The binder covers a mixed surface on its target, a LysM peptidoglycan-binding domain-containing protein: a patch of aromatic and aliphatic side chains, with charged and polar groups on the neighboring helices and loops. The binder itself is a helical minibinder of 63 residues. Every structure and binding outcome described here comes from computational prediction, and none has been measured.

Target sequence: MKGIDVSRWQGQIDFNAVKKSGVEFVIIQAGYGKSIRQKDPYFEQNYTRAKAAGLKVGAYWFSYAHTPDEAVLEARTCAEVIKGKQFDFPIYFDLENDRSSNYYPFITGKSNCSSMVKAFCTELEKLGYFVGLYISRSPLQNYITKDVATRFALWIAEYGSMLNYTGQYGIWQKSNSGRVVGVIGDVDIDEAVVDYSEIIKSGGFNGYPKTDKPKEENPKDEKPVPQPAPEQPEQPKYIDYKIKKGDTLTAIAKAHGTTIAELKKLNNIKNVNLIYAGDVIKIPVRG

Starting binder sequence: KKLPPEVAKRMAEYAKVPAGSALANAVKEAKEKGYTKEEIIEGVKEALKSNDPLALERLKEVL

Co-folded model of the target and the binder:
């Protein structure tokens, strides 16, 4: 089952084109850290448009926790952001380094990292969510205890032709540089080996009512009842975007609903044709 | 007492895959209905038609 994962970094996405290309699920960043003000500025749009396109939808929360108590606070913030929505895939705790924020959670050690995962995931489970861990393969093997690694859903990142992991998992993030019709620029590519949507819906997790209805063929899609979108918290006026290999200002401007002229002015760019991979530019966020 | 066969089959299905939230919820519901850890283990072992040590280990983590 082919999927993608996305955040503000992908800009505006044509999810109908994504679905038509053979993508079946999307995992959407809901936010990061301990504050509701840290909701991803594209979360509401990405959720609504992906659901309307008939994609199976999950969410992830980027952790900046240093302790299990902070991970609990992150779980409660995540729960408030996602409240009232229906997710076909797990809610993931994203545990990884962030060099730009000097965040290196694995320095805290295997016991603390495992306790943070357990704390976040069990807090959301109490609220009726189906939960998992997003992590790279090497940190999974070196900094997560076996009991925690087997307790929750696993979404494992390792880019290349194979996943070098002998345990069972649900999702493999196999690339961070995919090209998908409907997404401008690079996108993360995922492969699911578990159909979480059936487990989640039949079990009554993630905002779905519990049902015993047998699954038959899919003769037609039933449209879900429109859910009221929660009012978005205050969003930043600009985002920082890291230029990727093959990007152009034209493509970046189109993806984010802005113009080359606005990007040039905001970033003091002298030659719009000379941008370098790894550089960071500011992009105006539209509401 | 013995787990209902449909409940044991469902737990076995959850235990075969990384679906720990569903397995944990199913175990909690069985405990609330008065089934012991030993009765749950026995029912799930019977529903697992083959030896599946990973599935049993997942069950252990939620008991």
């Amino acid at each position: 089952m082919k999927g993608i994962d996305v955040s503000r970094w992908q800009g505006q996405i044509d999810f109908n084109a994504v679905k038509k290309s053979g993508v079946e699920f999307v995992i959407i960043q809901a936010g990061y850290g301990k504050s509701i003000r840290q909701k991803d500025p594209y979360f509401e749009q990405n959720y609504t448009r992906a659901k309307a396109a008939g994609l199976k939808v999950g969410a992830y929360w980027f952790s900046y926790a240093h302790t299990p108590d902070e991970a609990v606070l992150e779980a409660r913030t995540c729960a408030e952001v996602i409240k009232g929505k229906q997710f076909d895939f797990p809610i993931y705790f994203d545990l990884e380094n962030d060099r730009s924020s000097n965040y290196y959670p694995f320095i805290t050690g295997k016991s603390n990292c495992s306790s943070m995962v357990k704390a976040f995931c069990t807090e959301l489970e109490k609220l009726g969510y189906f939960v998992g861990l997003y992590i790279s393969r090497s940190p999974l093997q070196n900094y997560i205890t076996k009991d925690v690694a087997t307790r929750f859903a696993l979404w494992i990142a390792e880019y290349g032709s194979m996943l070098n992991y002998t345990g069972q998992y649900g999702i493999w993030q196999k690339s961070n540089s995919g090209r998908v019709v409907g997404v401008i620029g690079d996108v993360d590519i995922d492969e699911a080996v578990v159909d979480y949507s059936e487990i989640i819906k039949s079990g009554g997790f993630n905002g779905y009512p519990k049902t015993d209805k047998p699954k038959e063929e899919n003769p037609k899609d039933e449209k879900p009842v429109p859910q009221p979108a929660p009012e978005q918290p205050e969003q930043p006026k600009y985002i920082d975007y890291k230029i990727k290999k093959g990007d152009t200002l034209t493509a970046i401007a189109k993806a984010h609903g802005t113009t080359i002229a606005e990007l040039k002015k905001l970033n003091n760019i002298k030659n719009v044709n000379l941008i370098y991979a790894g550089d960071v530019i500011k992009i105006p966020v539209r509401g | 007492k013995k787990l209902p066969p449909e409940v044991a089959k469902r737990m076995a299905e959850y235990a075969k895959v990384p679906a720990g939230s569903a397995l944990a919820n199913a175990v909690k519901e069985a405990k609330e209905k008065g089934y012991t850890k030993e009765e749950i283990i026995e029912g799930v072992k019977e529903a697992l038609k083959s030896n599946d040590p990973l599935a049993l280990e997942r069950l252990k983590e939620v008991l």

Each candidate makes one substitution in the working design, the best binder so far. Residues numbered up to 63 belong to the binder, and all higher numbers here belong to the target.

Is tyrosine in place of Ala24, a helix 2 residue that only grazes the target's Arg151, positive, negative or null for predicted affinity? Positive, most likely, and this candidate becomes the working design. Tyr24 rests against Glu125 and Arg151, while contacts around the binder's Val17 and Pro18 rearrange. The longer side chain probably covers surface that alanine cannot reach.

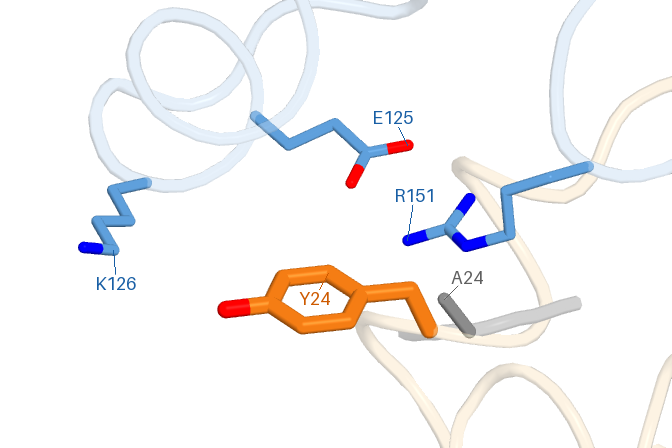
Tyrosine (orange) in place of Ala24 (gray), with the target's Glu125, Lys126 and Arg151 in blue. Throughout, dashed lines are the polar contacts of just the one model drawn; the text counts only contacts that most of the models share.

Glu29, also in helix 2, forms a salt bridge with the target's Lys210. Is the binder worse with serine in place of Glu29? Yes, it is predicted to bind worse, so glutamate stays. Short, neutral serine makes no lasting contact, and the lost charge pair is the likely cost.

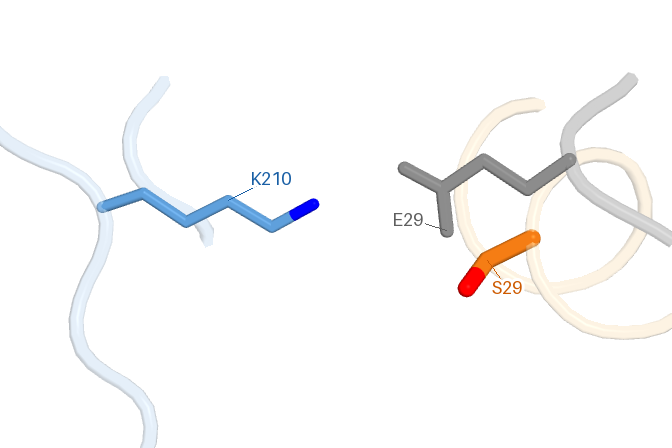
Serine in place of Glu29, with the target's Lys210.

Does isoleucine in place of Val17, which lies in helix 1 against the target's Tyr196 and Ile199, give better affinity? No, the computed affinity is poorer. Isoleucine keeps both contacts and adds Val194, but the binder's Ala19 leaves Ala153, and hydrogen bonds from Gly20 to Arg151 and Glu61 to Thr150 disappear. The extra bulk may nudge the binder out of position.

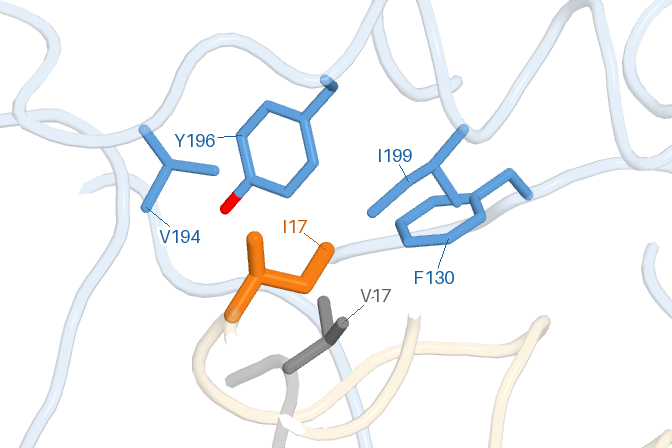
Isoleucine in place of Val17, with the target's Phe130, Val194, Tyr196 and Ile199.

Val62, in helix 4, sits against the target's Arg151. How does serine in place of Val62 rate for affinity: positive, negative or null? Strongly negative, by prediction. The candidate cannot be placed reliably on the target, so its contacts are unknown. Valine may supply nonpolar packing that a small polar side chain cannot.

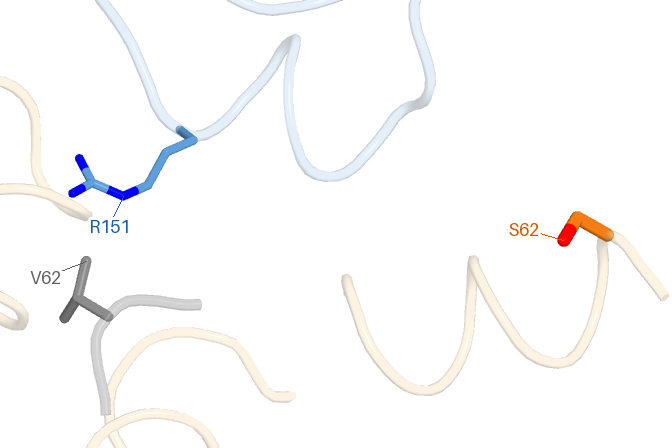
Serine in place of Val62, overlaid on the working design's pose beside the target's Arg151.

Is the binder worse with tryptophan in place of Arg10, a helix 1 residue that just brushes the target's Asp212? Yes, it is expected to bind far worse. Tryptophan lies against Pro214, the binder shifts, and its Val17 loses Tyr196 and Ile199. The ring may favor a poorer placement, though the contacts alone do not explain so large a drop.

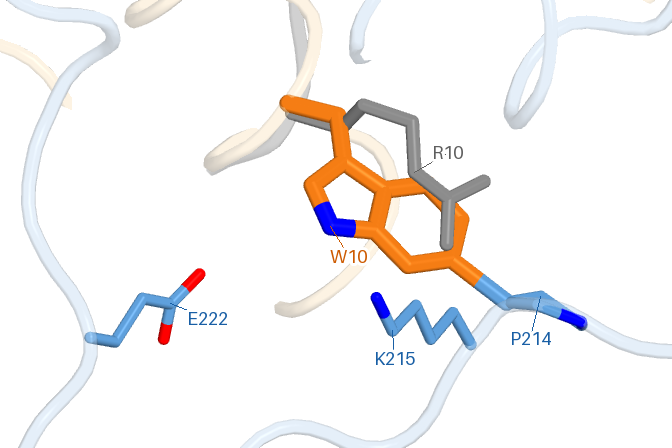
Tryptophan in place of Arg10, with the working design overlaid on the candidate's pose near the target's Pro214, Lys215 and Glu222.

Glu61, in helix 4, hydrogen-bonds to the target's Thr150. Does threonine in place of Glu61 give better affinity? Yes, the modelled affinity is better, and the substitution is carried forward. Threonine nestles against Asp147, Thr150 and Arg151, and the backbone at the binder's Lys16 and Pro18 gains hydrogen bonds, although Val17 and Ala19 lose some packing. Glu61 lies near Asp147 in the starting design, so relief of repulsion between the acids may contribute.

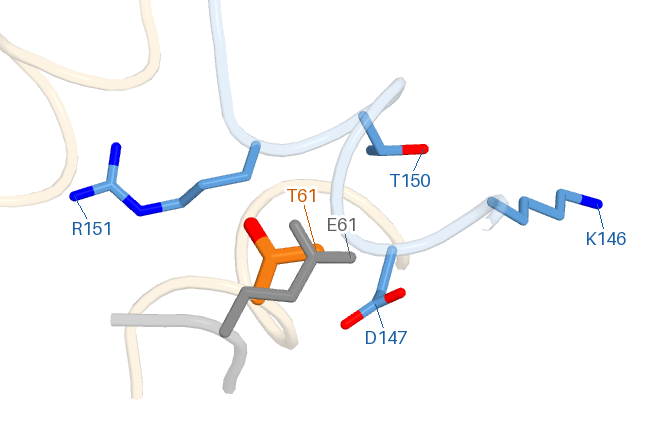
Threonine in place of Glu61, with the target's Lys146, Asp147, Thr150 and Arg151.

Arg58, in helix 4, touches the target's Thr150 and hydrogen-bonds to its backbone and to Gln168. Is glutamine in place of Arg58 positive, negative or null for predicted affinity? Null, most likely, so arginine stays. Glutamine still touches Thr150 and bonds to Gln168. The bond to the Thr150 backbone goes, perhaps offset by a new one from the binder's Ala15 backbone to Gln168.

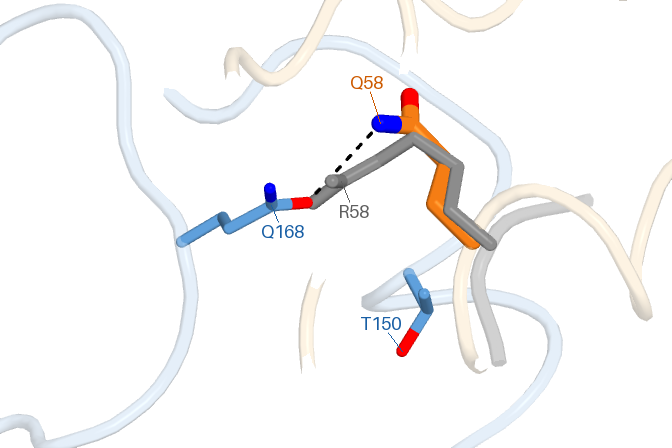
Glutamine in place of Arg58, with the target's Thr150 and Gln168.

Pro18, in the loop after helix 1, contacts the target's Tyr169 and Val194, and its backbone hydrogen-bonds to Tyr196. Is the binder worse with glutamine in place of Pro18? No, it is predicted to bind better, and Gln18 joins the working design. It keeps the Tyr196 bond, lies against Thr150 and Gln168, and hydrogen-bonds to the backbone of Ala149 and Phe152. Its amide probably helps by satisfying backbone groups that proline's ring cannot.

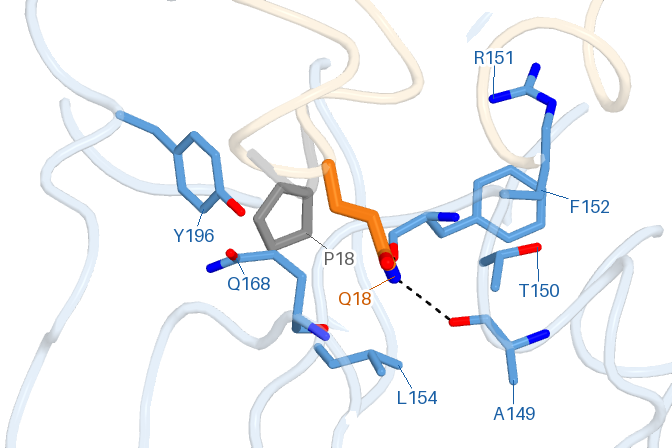
Glutamine in place of Pro18, with target residues including Ala149, Thr150, Phe152, Gln168 and Tyr196.

Val17 now touches the target's Val194 and bonds through its backbone to Tyr196. Does methionine in place of Val17 give better affinity? No, the predicted affinity is much poorer. Methionine trades both interactions for contact with Ile199, and the binder's Ala19 also loses Tyr196. As with isoleucine, a larger side chain seems to unseat the adjoining loop.

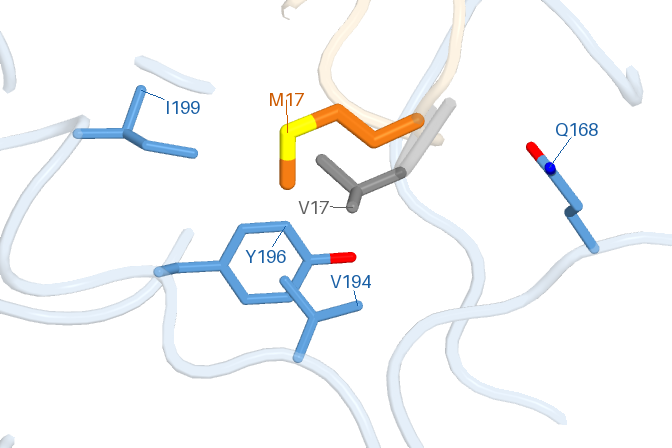
Methionine in place of Val17, with the target's Gln168, Val194, Tyr196 and Ile199.

How does methionine in place of Gln18, the loop residue bonded to the target's Ala149 and Phe152 backbone, rate for computed affinity? Negative, most likely. Methionine settles against Leu154, Gln168 and Tyr169, but the position's hydrogen bonds are gone. Nonpolar contact apparently does not make up for them.

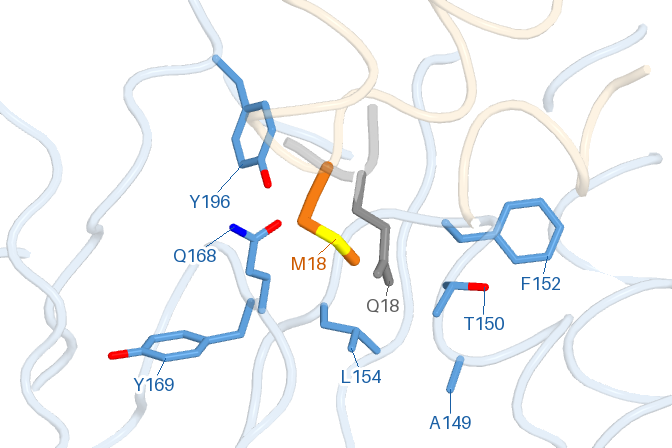
Methionine in place of Gln18, with target residues including Ala149, Phe152, Leu154, Gln168 and Tyr169.

Glu57, in helix 4, lies along the target's Lys146 and forms a salt bridge with it. Is the binder worse with phenylalanine in place of Glu57? Yes, it is modelled to bind worse. The ring touches Lys146, Asp147 and Thr150, yet this broader contact seems to be worth less than the charge pair.

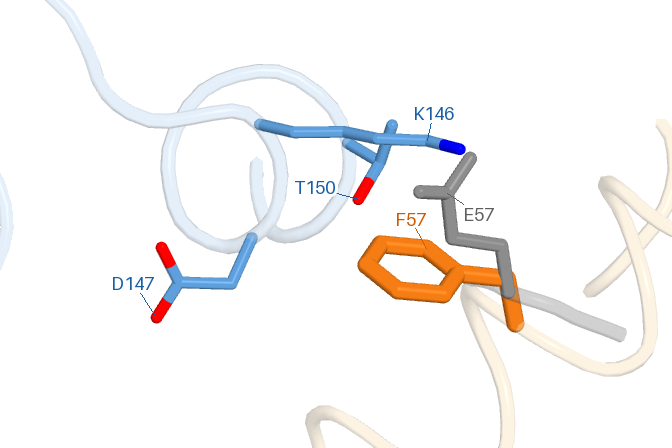
Phenylalanine in place of Glu57, with the target's Lys146, Asp147 and Thr150.

Does arginine in place of Glu29, the salt-bridge partner of the target's Lys210, give better affinity? No, the expected affinity is far poorer. The binder adopts a different pose, with Arg29 against Met162 and hydrogen-bonded to the backbone of Leu163 and Tyr165. Serine only removes the attraction to Lys210, whereas arginine probably turns it into repulsion.

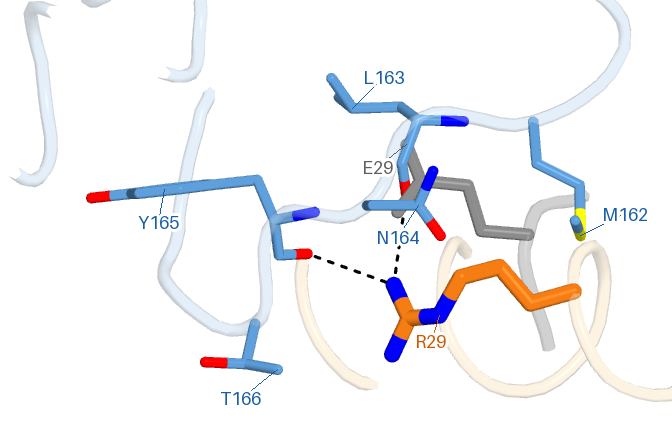
Arginine in place of Glu29, with the working design overlaid on the candidate's pose near the target's Met162 through Thr166.

Is glutamine in place of Tyr24, which now rests only on the target's Arg151, positive, negative or null for predicted affinity? Null, most likely, and tyrosine is retained. Glutamine also lies against Arg151, suggesting that reach matters more here than an aromatic ring.

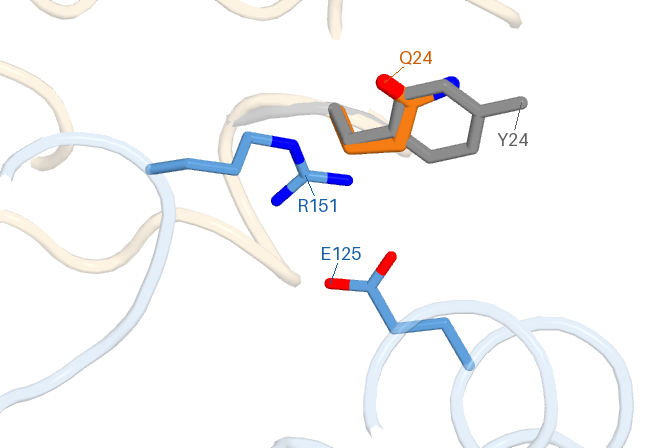
Glutamine in place of Tyr24, with the target's Glu125 and Arg151.

Is the binder worse with tyrosine in place of Val62, which meets the target's Arg151 from helix 4? Yes, it is predicted to bind worse. Tyrosine keeps that contact and hydrogen-bonds to the Arg151 backbone, but the binder's Thr61 loses touch with Arg151. Together with the serine result, this suggests a preference for a compact nonpolar side chain.

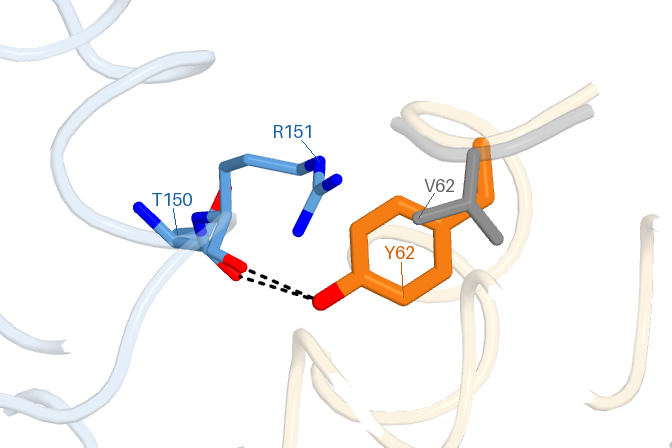
Tyrosine in place of Val62, with the target's Thr150 and Arg151.

Does phenylalanine in place of Asn25, a helix 2 residue against the target's Phe205, give better affinity? No, the computed affinity is poorer. The ring keeps Phe205 and adds Glu125, Gly128 and Tyr129, but the binder's Val17 loses Val194 and Tyr196, and Gln18 slides from Thr150 toward Leu154 and Tyr169. The added contact may come at the expense of the loop's fit.

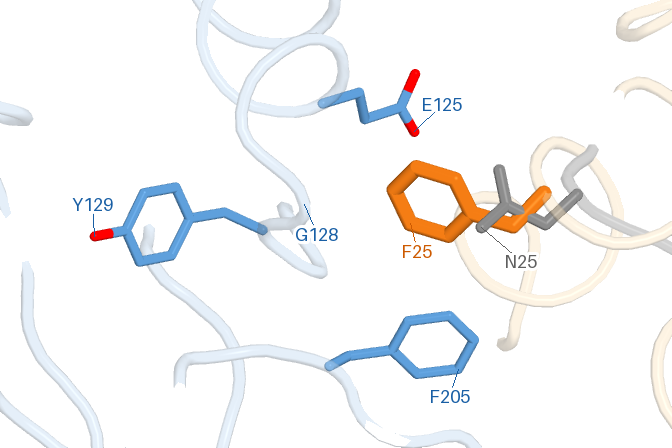
Phenylalanine in place of Asn25, with the target's Glu125, Gly128, Tyr129 and Phe205.

How does glutamine in place of Glu57, the acid paired with the target's Lys146, rate for affinity? Strongly negative, according to the prediction. Glutamine still touches Lys146 but forms no salt bridge, and the binder's Val17, Gln18 and Ala19 each lose a contact. Since the two side chains are so alike in shape, the missing charge is the likely cause.

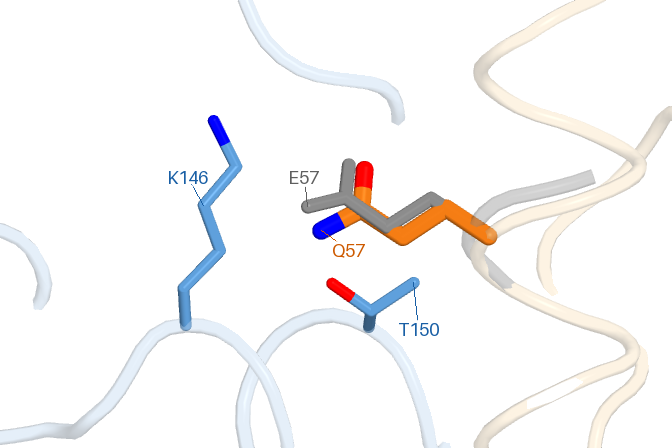
Glutamine in place of Glu57, with the target's Lys146 and Thr150.

The best design overall carries glutamine in place of Pro18, tyrosine in place of Ala24 and threonine in place of Glu61. It is predicted to bind far better than the starting binder, and its interface is modelled with confidence.

Final binder sequence: KKLPPEVAKRMAEYAKVQAGSALYNAVKEAKEKGYTKEEIIEGVKEALKSNDPLALERLKTVL

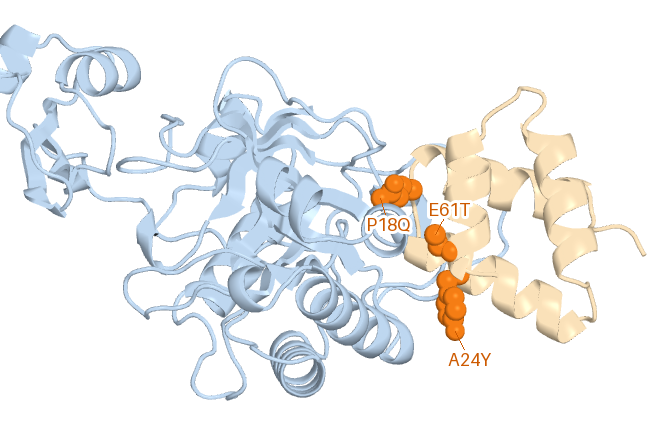
The final complex, with the target in pale blue, the binder in pale orange, and the binder's Gln18, Tyr24 and Thr61 side chains as orange spheres.

For this target, the predictions favor a closely seated loop between helices 1 and 2, with compact valine at binder position 17 and glutamine at 18 to hydrogen-bond with the target's backbone. The binder's Tyr14, Ala19 and Ala22 cover the nonpolar patch of Phe130, Tyr196, Ile199 and Phe205, while Gly20 and Ser21 supply hydrogen bonds, though no candidate tests these positions. Acids are favored at 29 and 57, opposite Lys210 and Lys146. Around the target's Arg151, the preference is for a side chain with reach at 24, small neutral threonine at 61 and valine at 62. Position 58 accepts either arginine or glutamine.

The predictions argue against removing either salt bridge, enlarging Val17, putting serine or tyrosine at 62, and adding large aromatic rings at 10 or 25. A substitution that touches more of the target can still lower predicted affinity, especially when it costs a charge pair or disturbs the loop's hydrogen bonds.